# Design review of a minibinder against Gene 82 protein

Target, Gene 82 protein: MTPKPIRVFVYKNLHRTHREGKPWYSVQALEGDFKGRVIHRSGHVLLAHAKGVVRPAGRDKVRRERRKVVHAGIVGELISLLPQDFVGSKIAYNPYENDTFVHANTQAPFLGADRVYLSDSGVRAA

Starting minibinder: SGYLFFEAKDLDGKPQIFAFSADLSEEEIVAAFDAYLKEDPDFDPNDEKLKEELRAFIRKVRAQ

The two are predicted to dock like this:
């Protein structure tokens, strides 16, 4: 029996970048002794049973004030912080055009996926 | 599989937490942490002392 992975909220860090300027994701624990704390940062995050989350107040603030504020990310069970050879469809979010995360190819709302991989090429779901 | 949680101070003296899969060997964890130090400007990319602290932490936790 494998212990249940911890649930995390993963978001693109707007104020810290990789030394080389690549996307950098913060991993915030949603449960356990470190609930509410960022427990790692990585250029690669693999999640299970994941869904997009957008805080409407933060989105509305971004639209109104036209400045970057963290208000959206992916929630799921932390599987890996290492690079993956991942095949999946692109997930997108633009706070000026979308109310939630969407499938990039159809613009349909992203309702979740068994696996989501966040990397320097963006967010992909399978 | 669970995670090991290692706490270390960054260059500003602020505590930071690092999660490593408990399934990884000590060398795999240290290599992952070394890669992290090269990427995060809030840490010294060549901090050998901090990597030795991580090794000590791993050995202590796994001996329990």
């Amino acid at each position: 029996m494998t212990p249940k992975p911890i649930r995390v909220f993963v978001y693109k860090n707007l104020h810290r970048t990789h030394r080389e300027g690549k996307p950098w994701y913060s991993v915030q624990a949603l449960e356990g002794d470190f609930k509410g704390r960022v427990i790692h940062r990585s250029g690669h995050v693999l999640l299970a049973h994941a869904k997009g989350v957008v805080r409407p107040a933060g989105r509305d603030k971004v639209r109104r004030e036209r400045r970057k504020v963290v208000h959206a990310g992916i929630v799921g069970e932390l599987i890996s912080l290492l690079p993956q050879d991942f095949v999946g469809s692109k997930i997108a979010y633009n706070p000026y055009e979308n109310d939630t995360f969407v499938h990039a190819n159809t613009q349909a709302p992203f309702l979740g996926a068994d696996r989501v991989y966040l990397s320097d090429s963006g967010v992909r779901a399978a | 599989s669970g995670y090991l949680f290692f706490e270390a101070k960054d260059l500003d003296g602020k505590p930071q937490i690092f999660a490593f899969s408990a399934d990884l060997s000590e060398e795999e964890i240290v290599a992952a942490f070394d890669a992290y130090l090269k990427e995060d400007p809030d840490f010294d990319p060549n901090d050998e002392k901090l990597k030795e602290e991580l090794r000590a932490f791993i050995r202590k936790v796994r001996a329990q």

All structures were modeled, and their implied effects on binding are estimates that no experiment has tested.

## The strands, first helix and adjoining loops

Against the starting design, which served as the initial reference, I17Y/L37D/D40I was predicted to leave a poorer binder. The mutations enlarged a side chain on strand 2, put a charge on helix 1 and made a loop position hydrophobic. Neither design could be placed reliably on the target, so no contact explained the loss.

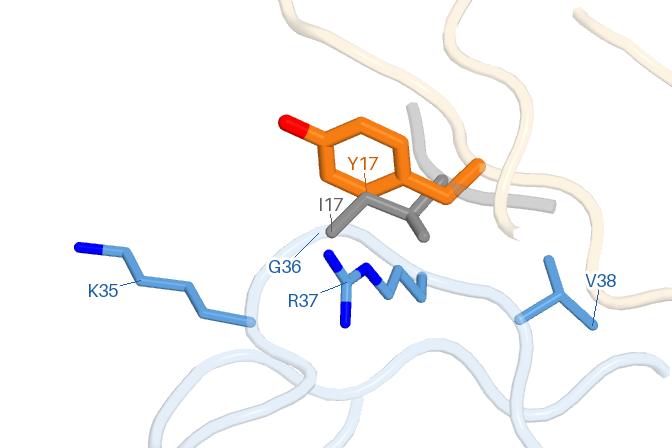
Binder I17Y near target K35, G36, R37 and V38, with the old binder laid onto the new pose (old side chain gray, new one orange, target residues blue). Dashes in these pictures mark polar contacts in a single prediction; only those that persist from model to model count as bonds in the text.

G2R/F18Y/P45A kept predicted affinity about the same. It added a charge near the N terminus and a hydroxyl on strand 2, and removed a loop proline, without settling how the binder docked.

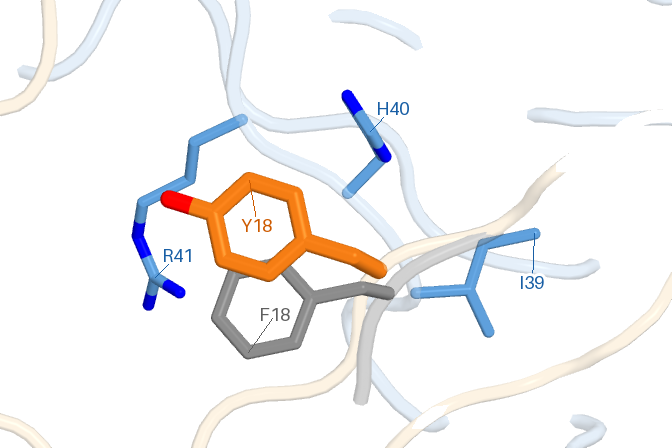
Binder F18Y near target I39, H40 and R41.

Y3R/K38Q/D42P was likely a setback for binding. An aromatic residue on strand 1 became charged, while helix 1 and the following loop each lost a charge. The pose remained uncertain, and the three effects could not be separated.

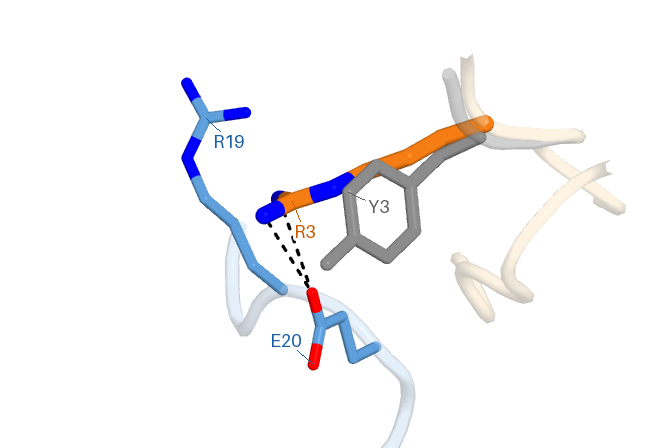
Binder Y3R near target R19 and E20, with the old binder laid onto the new pose.

The A19S mutant was modeled as about as good a binder as the reference. A hydroxyl on this small strand 2 side chain did not produce a dependable pose.

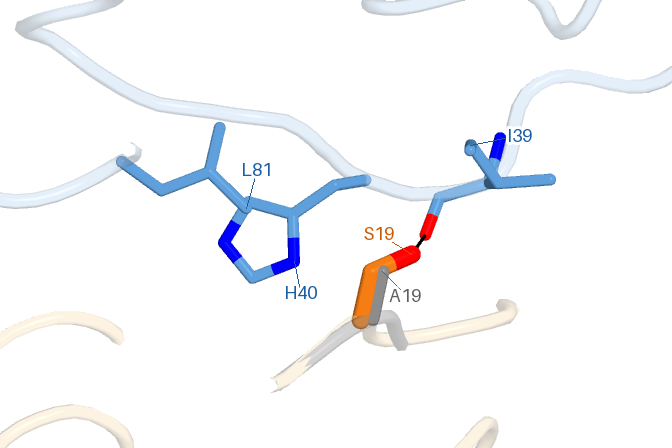
Binder A19S near target I39, H40 and L81.

Against the reference, Y3S was predicted to weaken binding. There were no reliable contacts to compare, but removing the ring alone suggested that this strand 1 position benefited from bulk or aromatic surface.

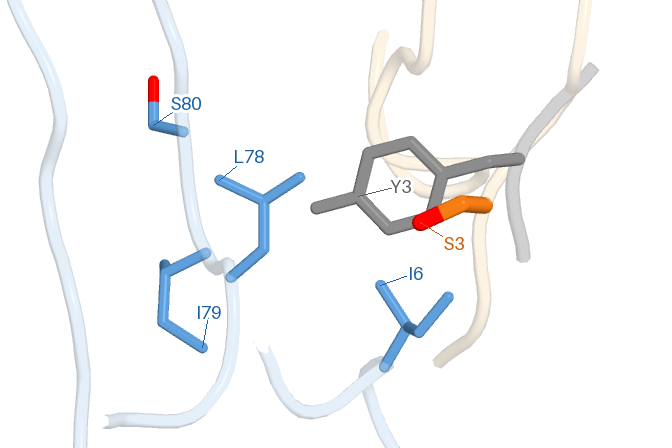
Binder Y3S near target I6, L78, I79 and S80.

Y36V left computed affinity essentially unchanged. Docking was ambiguous with either the aromatic ring or the small branched side chain on helix 1, so the result said little about this position's role.

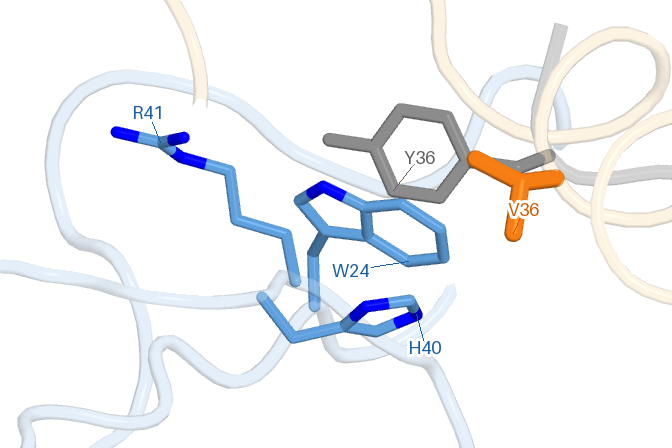
Binder Y36V near target W24, H40 and R41.

E39D was likely a wash. This mutant did adopt a defined pose, in which the shorter acid at the end of helix 1 lay against target H18 and W24 and formed a backbone-to-backbone hydrogen bond with target R19. Those contacts came with no clear predicted gain, and the mutation was not kept.

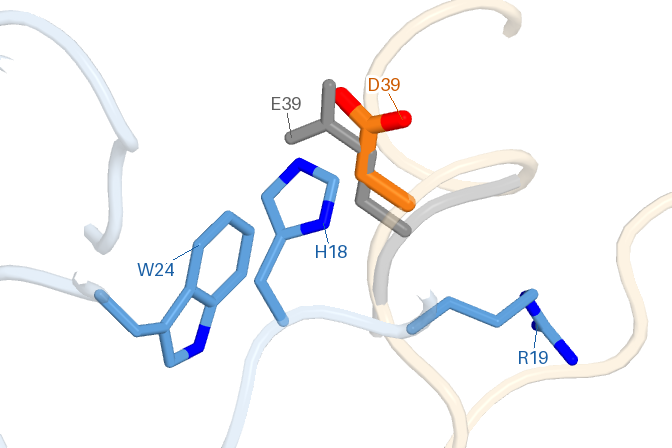
Binder E39D near target H18, R19 and W24.

The F20N/Y36F/L37F mutant was predicted to bind less well than the reference. Strand 2 traded a hydrophobic ring for an amide, and helix 1 received two phenylalanines. These might have disturbed the binder's own packing, but there was no trustworthy pose in which to trace the cause.

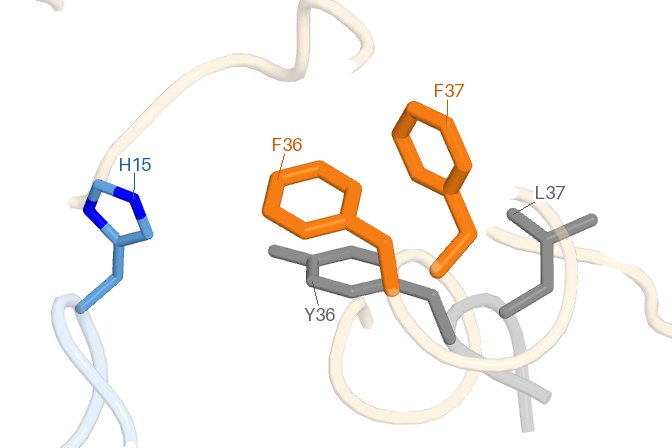
Binder Y36F/L37F near target H15, with the old binder laid onto the new pose.

Against the reference, E39Q was predicted to leave binding much as it was. In a now defined pose, binder Q39 rested against target H18 and W24, hydrogen-bonded to H18 and paired its backbone with that of R19. Like aspartate, the neutral amide fitted without an evident advantage, and the starting design remained the reference.

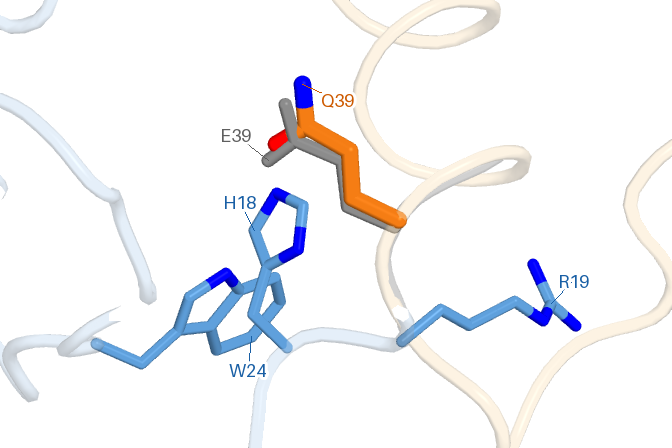
Binder E39Q near target H18, R19 and W24.

Y3W raised predicted affinity greatly, and the mutant became the reference. Where the tyrosine design had no settled pose, binder W3 packed against target I6, L78 and I79. The larger indole probably covered this aliphatic patch well enough to anchor strand 1. That reading also fitted the losses with serine and with the arginine-containing mutant, neither of which offered a broad nonpolar face here.

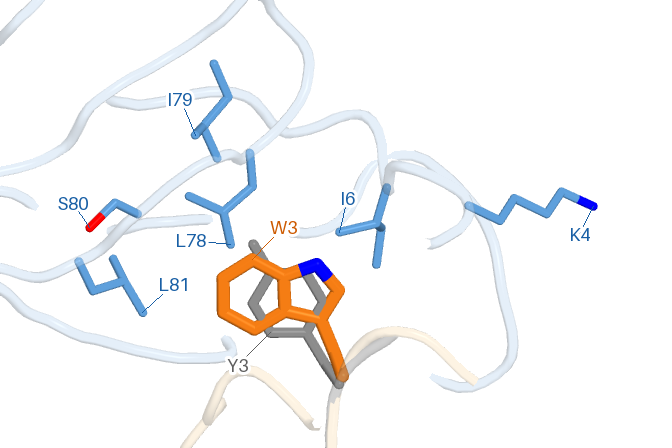
Binder Y3W near target I6, L78 and I79.

## Helix 1 and the loop that follows it

D40N was likely an improvement and was carried forward. In the loop, binder D40 had formed a salt bridge with target R16. Asparagine gave that up but kept the backbone hydrogen bond to target R19 and the packing against W24.

Nearby, binder P41 gained contact with target W24, binder Y36 shifted from target W24 and R41 to H40, and binder I17 lost contact with target R37. A neutral amide may have been easier to accommodate beside the target's tryptophan, or the repacking may have outweighed the lost ion pair.

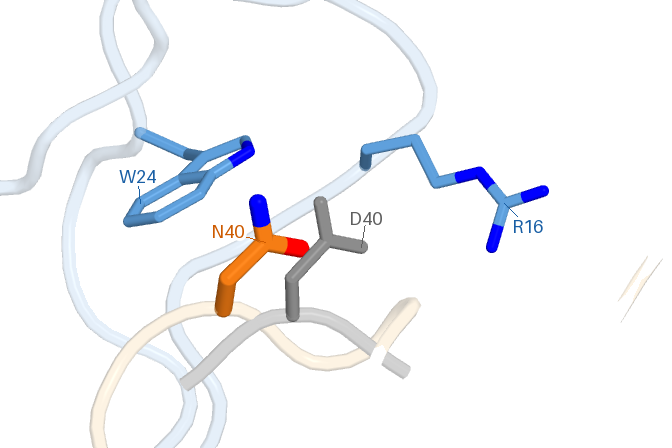
Binder D40N near target R16 and W24.

The A35F mutant was modeled as a better binder than the reference and replaced it. Alanine at this helix 1 position had made no consistent contact, whereas phenylalanine reached target H44, L82 and P83. Binder A32 and Y36 also settled against target L82, and binder P41 against target R19, although binder Q16 lost a hydrogen bond to target R41. The ring probably helped by extending the helix's hydrophobic face over a largely nonpolar surface that a methyl group could not reach.

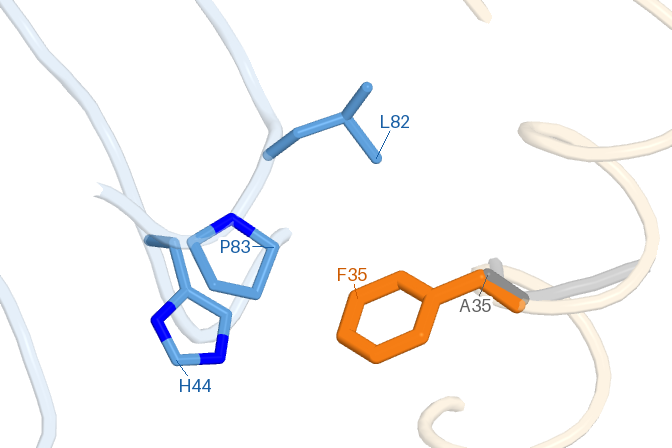
Binder A35F near target H44, L82 and P83.

## The sheet and helix 2

Against the reference, I17E was predicted to leave a far poorer binder. On strand 2, binder I17 had packed against target F34 and I39, and with glutamate the complex lost its defined pose altogether. The likely reason was the cost of pulling a carboxylate out of water and onto two hydrophobic side chains. Isoleucine was retained.

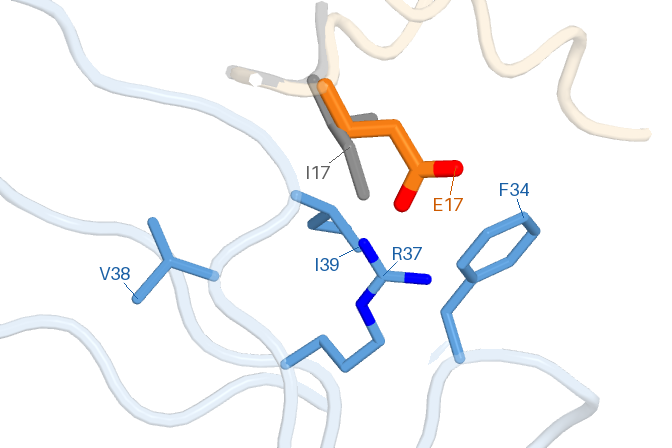
Binder I17E near target F34, R37, V38 and I39, with the mutant laid onto the earlier design's pose.

Q16Y lowered predicted affinity and was dropped. Glutamine on strand 2 had only grazed target R41, while tyrosine packed against it. Binder W3 and A19 gained contacts with target L81 and H40, respectively. However, binder E39 exchanged its hydrogen bonds to target S42 and the G43 backbone for one to H18, and binder P41 came away from target W24. Closer local packing seemed to come at the expense of a better arrangement around the end of helix 1.

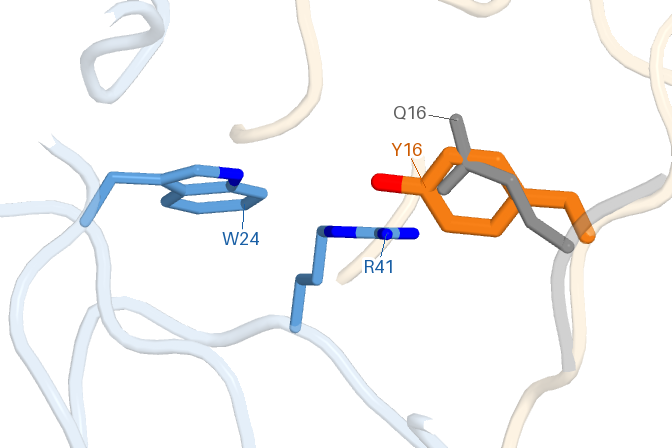
Binder Q16Y near target W24 and R41.

K49E was likely neutral for binding and was not adopted. Neither residue at this helix 2 position made lasting contact with the target, which probably explained why reversing the charge mattered so little.

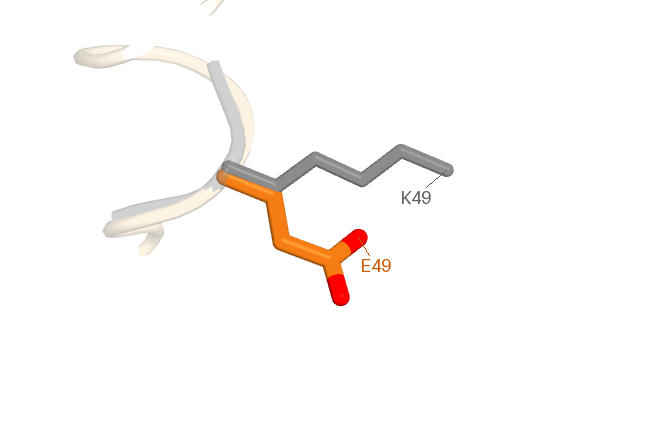
Binder K49E, with no target residue close enough to be drawn.

The K9P/A19S/S21R mutant was predicted to bind better than the reference, and all three mutations were carried forward. Position 9 on strand 1 made no steady target contact before or after. On strand 2, binder S19 kept alanine's backbone hydrogen bond to target H40, and added packing against H40 and a hydrogen bond to the target I39 backbone. Binder R21 just brushed target P3 and I79, where serine had no regular partner.

The new hydrogen bond was a plausible contributor, but the gain could not be assigned to it. A19S alone had made no clear difference in the starting design, so it may have needed an anchored pose, or the other mutations may have been responsible.

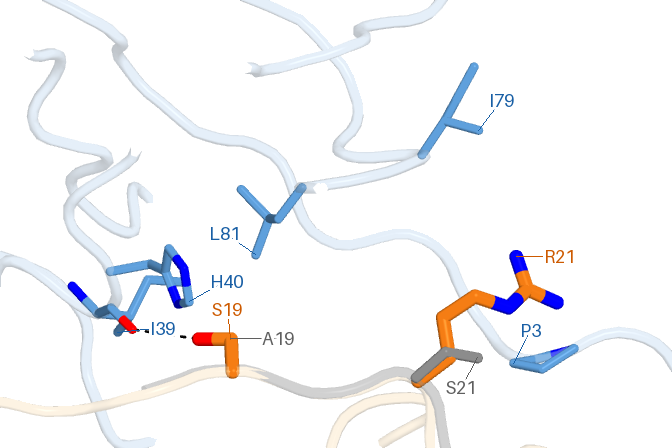
Binder A19S/S21R near target P3, I39, H40, I79 and L81.

## The tip of helix 1

Against the reference, E39W was predicted to weaken binding sharply, and glutamate stayed. Binder E39 had lain against target H18 and W24 while hydrogen-bonding to S42 and the G43 backbone. Tryptophan kept the H18 contact and the backbone bond with target R19, and touched target E20, but lost W24, S42 and G43. Binder P41 also lost contact with target R19, while binder Q16 regained its hydrogen bond to target R41.

This site appeared to suit a slim polar side chain able to accept hydrogen bonds, which a bulky indole could not replace. The tolerance of aspartate and glutamine in the starting design was consistent with that.

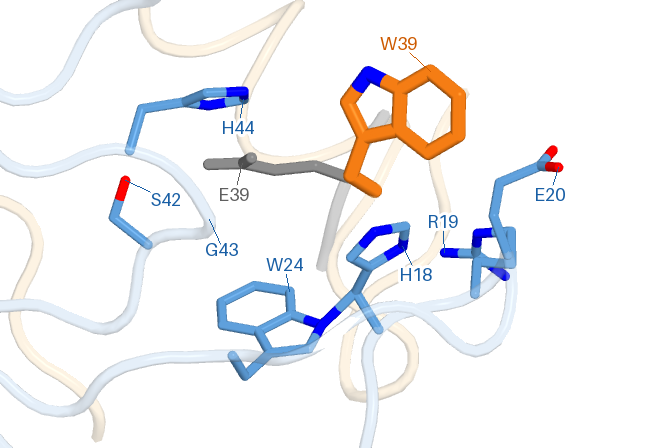
Binder E39W near target H18, R19, E20, W24, S42 and G43.

## What the target favored

The best design overall was Y3W/K9P/A19S/S21R/A35F/D40N, which had a well-defined modeled interface and was predicted to bind far better than the start.

Its sequence: SGWLFFEAPDLDGKPQIFSFRADLSEEEIVAAFDFYLKENPDFDPNDEKLKEELRAFIRKVRAQ

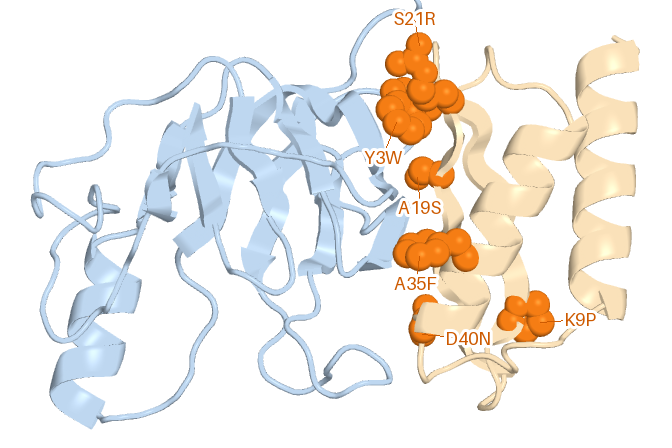
The whole final complex, with the target pale blue, the binder pale orange and the side chains that differ from the start shown as orange spheres.

The predictions favored hydrophobic side chains on three target patches. Binder position 3 did best with tryptophan against target I6, L78 and I79, and position 35 with phenylalanine against target H44, L82 and P83, supported by binder A32 and Y36. Binder I17 and F5 covered target F34 and I39, although F5 was never varied.

Among polar residues, the models favored a hydrogen-bond acceptor such as glutamate at binder position 39, facing target S42 and G43, and neutral asparagine over aspartate at position 40, beside target W24. Serine at binder position 19 fitted against target I39 and H40, though its own benefit remained unproven. Backbone hydrogen bonds from the helix tip and loop held target R19, while binder E7 and D42 formed salt bridges with target R37 and R16, respectively, that were never tested in isolation.

The predictions argued against a small polar residue at binder position 3, an acid at 17, and bulky aromatics at 16 or 39. Added rings paid off where they met largely nonpolar target surface, and were disfavored where they displaced the hydrogen bonds to target S42 and G43.